# Side-chain changes in a nanobody designed against a DUF4440 protein

The target was a DUF4440 domain-containing protein from Actinomycetes.

Target sequence: MADSDELLALEHDGWQALCRGTGAAHYGRLMTDDGLMVLAHGLVLDRAAVVASLDQAPPWDTYQIHDERLVEGVPGATALVYTARATRAGERPFVALMSSLYVRRDGELRLALYQQTPIPGDTDQGAGTHTRRCSFLPAR

Starting nanobody sequence, numbered sequentially along the chain: QLQLVESGGGLVQAGGSMRLSCAASGTISNLVMGWHRQAPGKQRELVAKIILDITTYDDSVKGRFTISRDNTKNTVYLQMNSLKVEDTAVYYCAAEGVFSISAGYWGQGTQVTVSS

Predicted structure:
Amino acid sequence: MADSDELLALEHDGWQALCRGTGAAHYGRLMTDDGLMVLAHGLVLDRAAVVASLDQAPPWDTYQIHDERLVEGVPGATALVYTARATRAGERPFVALMSSLYVRRDGELRLALYQQTPIPGDTDQGAGTHTRRCSFLPAR
Amino acid sequence: QLQLVESGGGLVQAGGSMRLSCAASGTISNLVMGWHRQAPGKQRELVAKIILDITTYDDSVKGRFTISRDNTKNTVYLQMNSLKVEDTAVYYCAAEGVFSISAGYWGQGTQVTVSS
Repeated sequence: MADSDELLALEHDGWQALCRGTGAAHYGRLMTDDGLMVLAHGLVLDRAAVVASLDQAPPWDTYQIHDERLVEGVPGATALVYTARATRAGERPFVALMSSLYVRRDGELRLALYQQTPIPGDTDQGAGTHTRRCSFLPAR
Repeated sequence: QLQLVESGGGLVQAGGSMRLSCAASGTISNLVMGWHRQAPGKQRELVAKIILDITTYDDSVKGRFTISRDNTKNTVYLQMNSLKVEDTAVYYCAAEGVFSISAGYWGQGTQVTVSS
């Protein structure tokens, strides 16, 4: 059974990959064969579509994760729910509630479902105390 | 910095057809492209979105409208068939990143007027 620190580290790895422009490779390895992303723009993407859409995608400049909580509703599957804020030059901040469902396959945690629930409006929610820059960070 | 320019709007009789085009100033192949509309006195609403070959439509236009794109021309289309008076609106082209849902790129809009 995965714990909160383990899942949070995986979520940070994903956001760092999106910052570095390596998200296609990262999620191509991390997602299960039948995994889905349910994205804030109203589309559902399978693993192949995620990989294709992230290839050449512009990287994020900053991101934050806060208010994380663990959901352990069924054996063999654990979700991390959190609030994300991400910024990129020339765009309004991306702010969403995130749900990432992990399952263990062949001893490895794999991402089975990734859901974004957008938070409407232009509020600068959560800015300040825990902003992470999308530089190459040491392990935490 | 990405610019979007809509064309193809105008006046059409109910039951008729019209095709809107949206020309982009740069590559759109990995963007979520969409059409939105705003009727007088109403909020802007989603009509259709496309990423790769995955599409979604508002229920009010399913079966009548088709979104498509030509990545080699950086152009998105909206084919509108069986038009109704309630389809009258300003139609906007929009673009956003896969993991970006707010600040996107918007065209200036093109008026579609469906007369009875």

All structures and effects on binding described here were computed predictions, not measurements.

## CDR1 and CDR2 beside target residues H41 to L43

Introduced into the binder, V32→G gave a predicted affinity close to that of the starting design. This CDR1 valine had rested against target H41 and L43, which glycine, having no side chain, only grazed. The binder shifted, losing the hydrogen bonds from its N30 and K49 to the target backbone, while its Q1 and L2 met target P58 and Q56. These new contacts may have offset the losses. The starting design remained the running best.

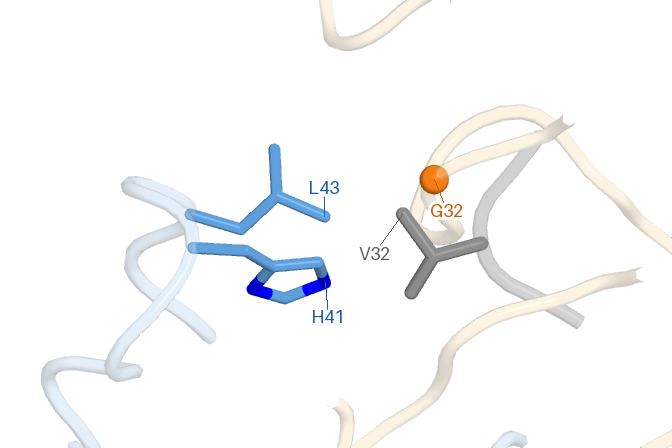
V32→G beside target H41 and L43, with the old side chain in gray, the new one in orange and target residues in blue. Throughout, dashed lines are the polar contacts of just the one model drawn; a bond that most other predictions lack is treated as absent in the text.

The change T56→L merited a look because it improved predicted binding. In CDR2, threonine had only skimmed target G42 and L43, whereas leucine settled against G42. A glycine leaves its backbone exposed, and the longer, nonpolar side chain plausibly covered that surface better. Although binder E96 eased away from target H41, L56 was carried forward.

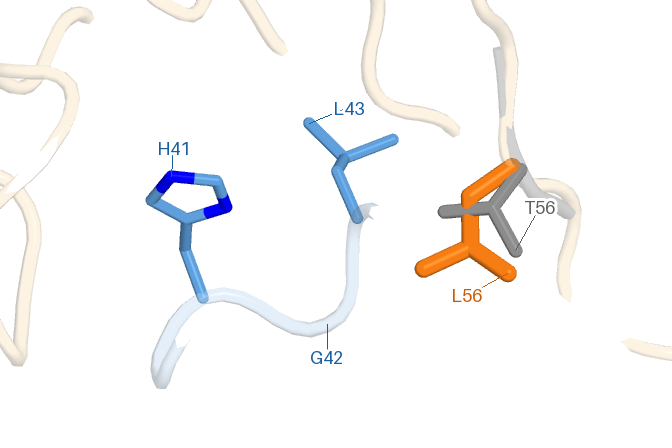
T56→L beside target H41, G42 and L43.

## CDR3 near target R88 and E91, with accompanying changes

Together, N30→T, T55→I and S100→L had this effect on the binder: they lowered its predicted affinity sharply. In the running best, N30 of CDR1 lay against target S53 and hydrogen-bonded to the backbone of target D55, while T55 of CDR2 and S100 of CDR3 made only glancing contacts. The candidate could not be placed reliably on the target, so no single change could be blamed, and none was kept.

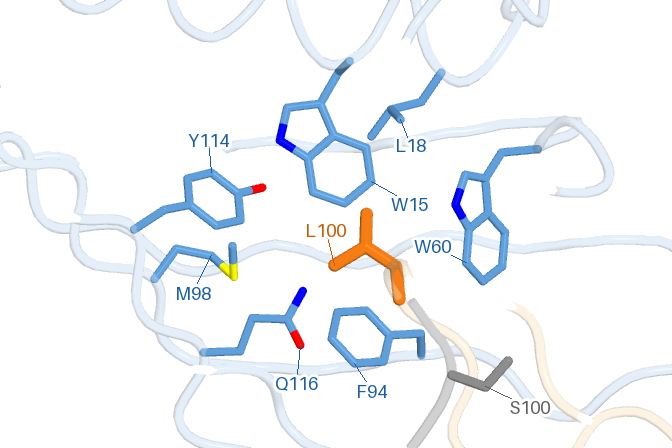
S100→L with target residues including W15, L18, W60 and F94.

Once S100→F was made, the binder was expected to grip the target more loosely than the running best did. The serine had sat lightly beside target A40, H41, R88, E91 and F94, and with phenylalanine the binding geometry became uncertain. As the same had happened in the candidate carrying leucine here, this partly charged site may be unsuited to a large hydrophobic group. Serine was retained.

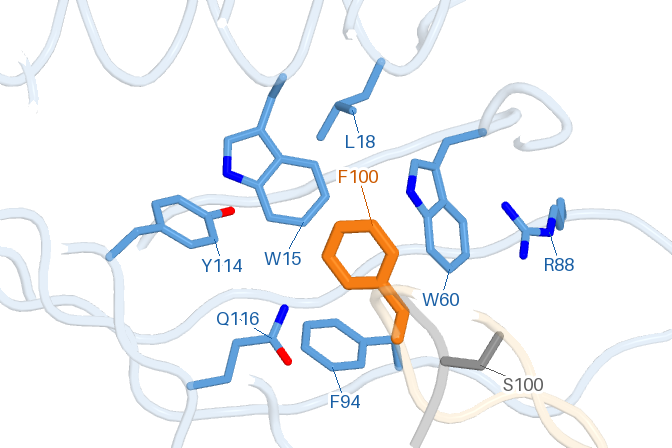
S100→F with target residues including W60, R88, F94 and Y114.

The complex between the target and the G97→R variant was predicted to be about as tight as that of the running best. This CDR3 glycine had only brushed target H41. Arginine reached target P58 and R88 and formed a salt bridge with target E91, but it also brought its positive charge close to that of R88. Attraction and repulsion may have roughly cancelled, and the running best stayed as it was.

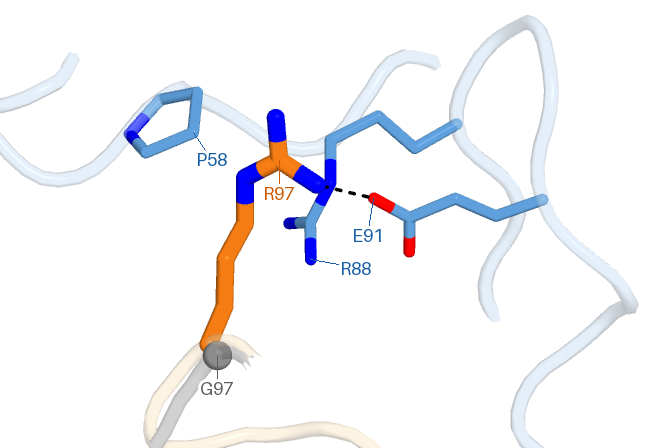
G97→R beside target P58, R88 and E91.

## The hydrophobic contacts of CDR2 and CDR3

With I51→L, the candidate ranked above the running best in predicted binding. Isoleucine at this CDR2 position had contacted target L43 and S53; leucine kept both and added target L45. Elsewhere, binder F99 gained contact with target W60. The isomers differ only in where they branch, so a better fit to the target's exposed leucines seemed a likelier cause than hydrophobicity. L51 was carried forward with L56.

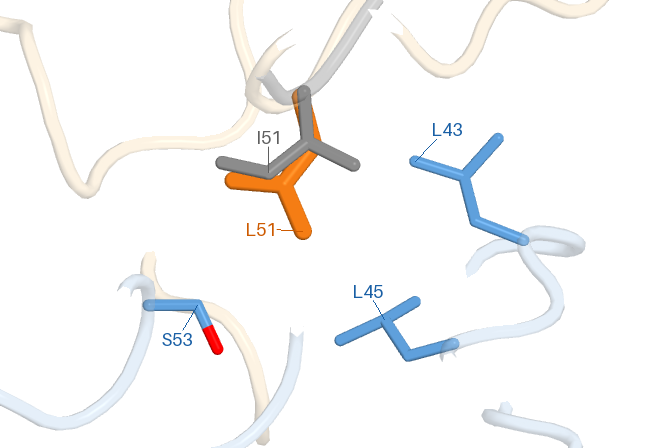
I51→L beside target L43, L45 and S53.

Introduced together into CDR3, F99→T, S100→Q and I101→W gave a predicted affinity that was severely compromised. Binder F99 had nestled among target L18, M37, L39, L54, W60 and Y114, of which the small, polar threonine reached only W60. Glutamine preserved the hydrogen bond that binder S100 now made to target E91, and tryptophan still met target F94 and P118. Emptying the hydrophobic pocket was thus the likeliest cause, although it was not tested alone and CDR2 also lost some packing. The candidate was set aside.

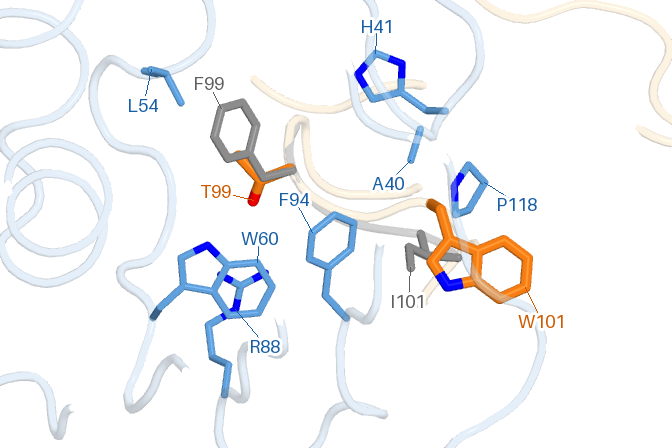
F99→T and I101→W with target residues including A40, W60, F94 and P118.

The combination of N30→Y, L52→I and I54→L merited a look because it impaired predicted binding. Tyrosine spread along target Q56, A57 and P58 but gave up the asparagine's hydrogen bond to the backbone of target D55. In CDR2, position 52 kept target A49 and lost A52, while position 54 kept target L45 and lost L43. Even exchanges between isomers could evidently alter packing, though their share of the outcome was unresolved. None was adopted.

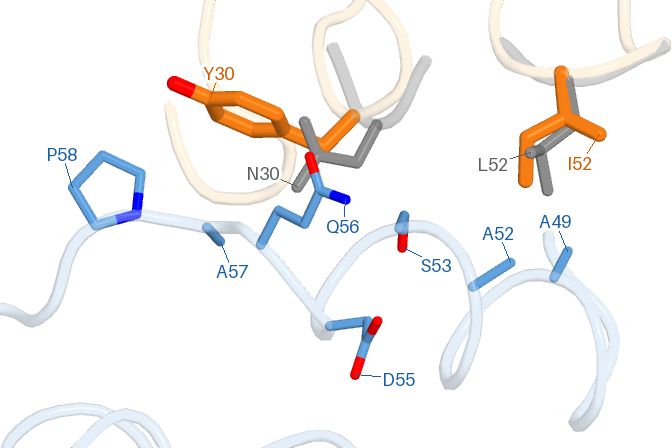
N30→Y and L52→I with target residues including A49, A52, D55, Q56 and P58.

The joint effect of I54→A, T55→I and F99→Y was to lower predicted affinity. Alanine scarcely reached target L43 and L45, and binder position 55 stayed at the margin of the interface. Tyrosine remained in the pocket but lost target L18 and Y114, perhaps because its hydroxyl was awkward in nonpolar surroundings. Binder L51 and I101 also lost some packing. Either loop could have been responsible, and the running best was unchanged.

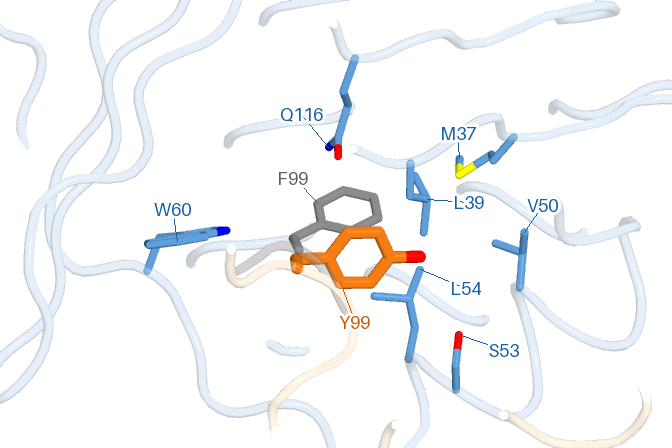
F99→Y with target residues including M37, L39, L54 and W60.

Once L51→G, V98→F and F99→L were made, the binder was expected to hold the target far more loosely than the running best did. No dependable arrangement of the complex emerged, so only the old contacts offered clues. The changes removed the side chain covering target L43 and L45, enlarged a valine whose backbone hydrogen-bonded to target H41, and took the aromatic ring out of the pocket. Any of these could have been costly, and all were discarded.

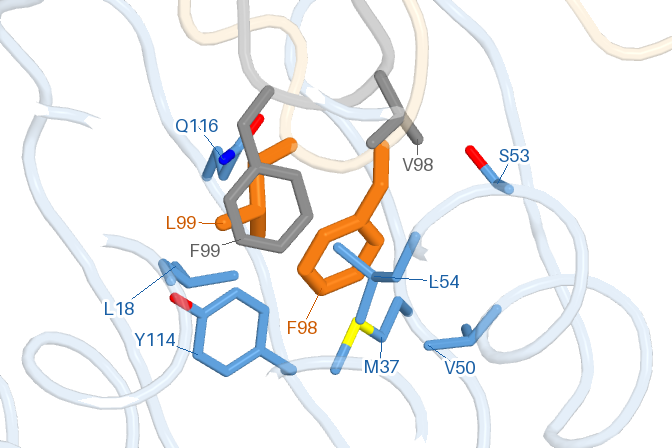
F99→L and V98→F with target residues including L18, M37, S53, L54 and Y114.

## Polar positions around the target's loops

The complex between the target and the K49→T variant was predicted to be less tight than that of the running best. This CDR2 lysine had donated a hydrogen bond to the backbone of target H41. Threonine, probably too short to span that gap, leaned on target L43 instead, while binder I54 lost its contact with the same leucine. The new packing apparently did not repay these losses, and lysine was retained.

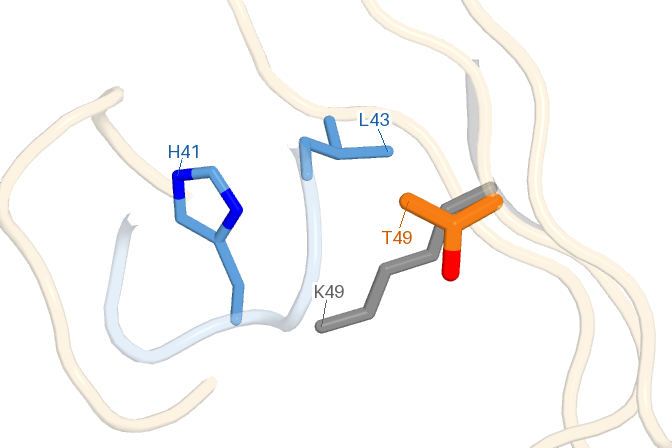
K49→T beside target H41 and L43.

With E96→F, the candidate ranked below the running best in predicted binding. The CDR3 glutamate had made only faint contact with target H41, and phenylalanine found no lasting partner. Binder K49 gained packing against target L43, while binder I101 lost target V95. These small shifts did not clearly explain the decline, and the change was dropped.

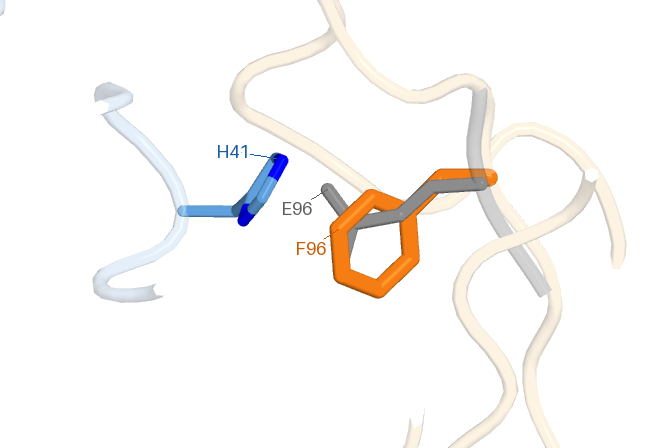
E96→F with target H41.

Introduced as a set, N30→Y, L52→S and S100→A gave a greatly reduced predicted affinity. Tyrosine again lay along target Q56 to P58 without the hydrogen bond to D55. Serine abandoned the leucine's contacts with A49 and A52 on the target helix, and alanine had no hydroxyl to offer target E91. Binder L56 also left target G42. Losses across all the CDRs may have added up, and the set was not kept.

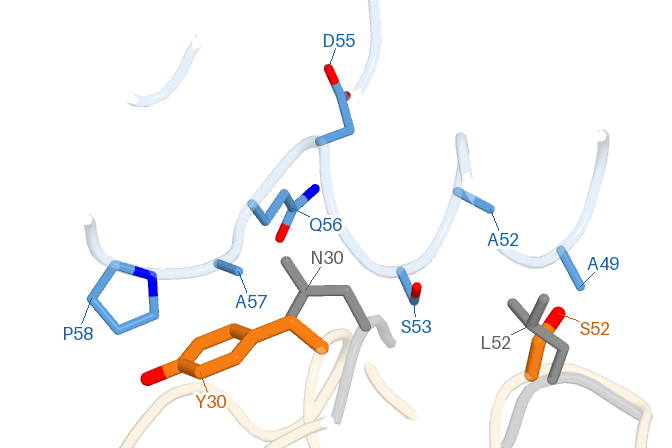
N30→Y and L52→S with target residues including A49, A52, Q56, A57 and P58.

The candidate carrying E96→A, S100→G and I101→T merited a look because its predicted binding was weaker. Within CDR3, alanine made no persistent contact, glycine lost the hydrogen bond to target E91, and threonine kept target F94 and P118 but not V95. Target S53 gained contact with binder L52 and lost it with binder V98. Trimming these side chains plausibly loosened the loop's hold, although their separate effects were unknown. The running best stood.

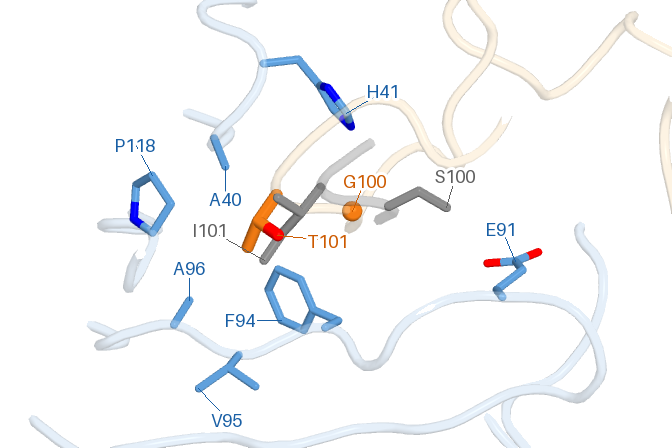
I101→T and S100→G with target residues including E91, F94, V95 and P118.

The joint effect of E96→Q, G97→R and A103→P was to raise predicted affinity greatly, and all three CDR3 changes were kept. Glutamine lay against target H41, which glutamate had only grazed. Arginine, replacing a glycine with little contact, met target P58 and formed a salt bridge with target E91, still near the like charge of R88. Neither alanine nor proline at position 103 made lasting contact. Binder K49 gained target L43, whereas binder F99 lost target L39 and W60 and binder I101 lost target V95.

Because G97→R alone had made little difference in an earlier running best, the salt bridge seemed an insufficient explanation. Removing the neighbouring negative charge may have freed the arginine to engage the target, or proline may have stiffened the loop, but no candidate separated these possibilities.

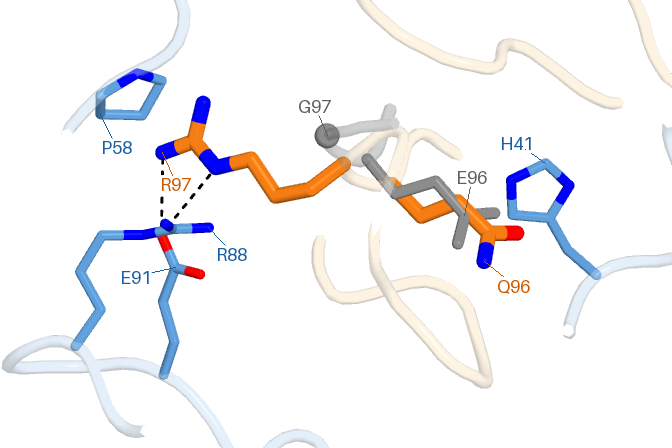
G97→R and E96→Q beside target H41, P58, R88 and E91.

## The whole interface

The best design overall carried I51→L, T56→L, E96→Q, G97→R and A103→P. It was predicted to bind far better than the starting design, and its interface was modelled with confidence.

Final sequence: QLQLVESGGGLVQAGGSMRLSCAASGTISNLVMGWHRQAPGKQRELVAKILLDITLYDDSVKGRFTISRDNTKNTVYLQMNSLKVEDTAVYYCAAQRVFSISPGYWGQGTQVTVSS

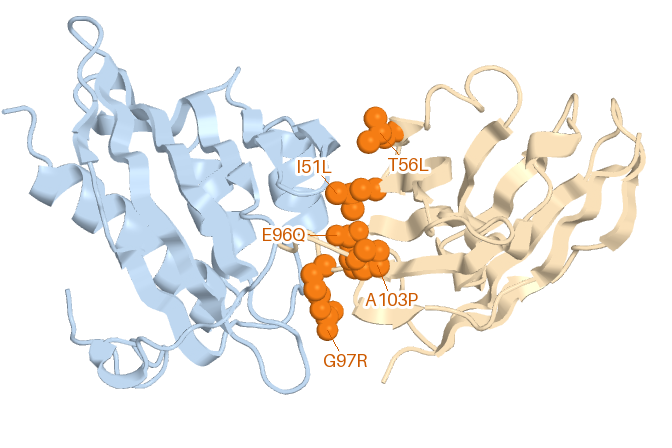
The final complex, with the target in pale blue, the binder in pale orange and side chains that differ from the start as orange spheres.

The predictions favored a binder that covered two hydrophobic regions of the target. In CDR3, phenylalanine at position 99 sat among target W15, L18, M37 and Y114, flanked by binder V98, whose backbone bonded to target H41, and binder I101, which lay on target F94 and P118. In CDR2, leucines at 51 and 56 and isoleucine at 54 covered the target strand from G42 to L45, while leucine at 52 met the helix at A49 and A52. Of these preferences, only those at 51 and 56 were isolated by single changes.

Around this core, the predictions favored polar side chains able to reach specific partners: asparagine at 30 for the backbone of target D55, lysine at 49 for the backbone of target H41, and glutamine at 96 with arginine at 97, accompanied by proline at 103, for target H41 and E91. Serine remained the preferred residue at 100. The predictions disfavored phenylalanine at 96 or 100 and threonine at 49. On the weaker evidence of combined changes, they also argued against tyrosine at 30, shrinking the aliphatic side chains of CDR2, and replacing the phenylalanine at 99.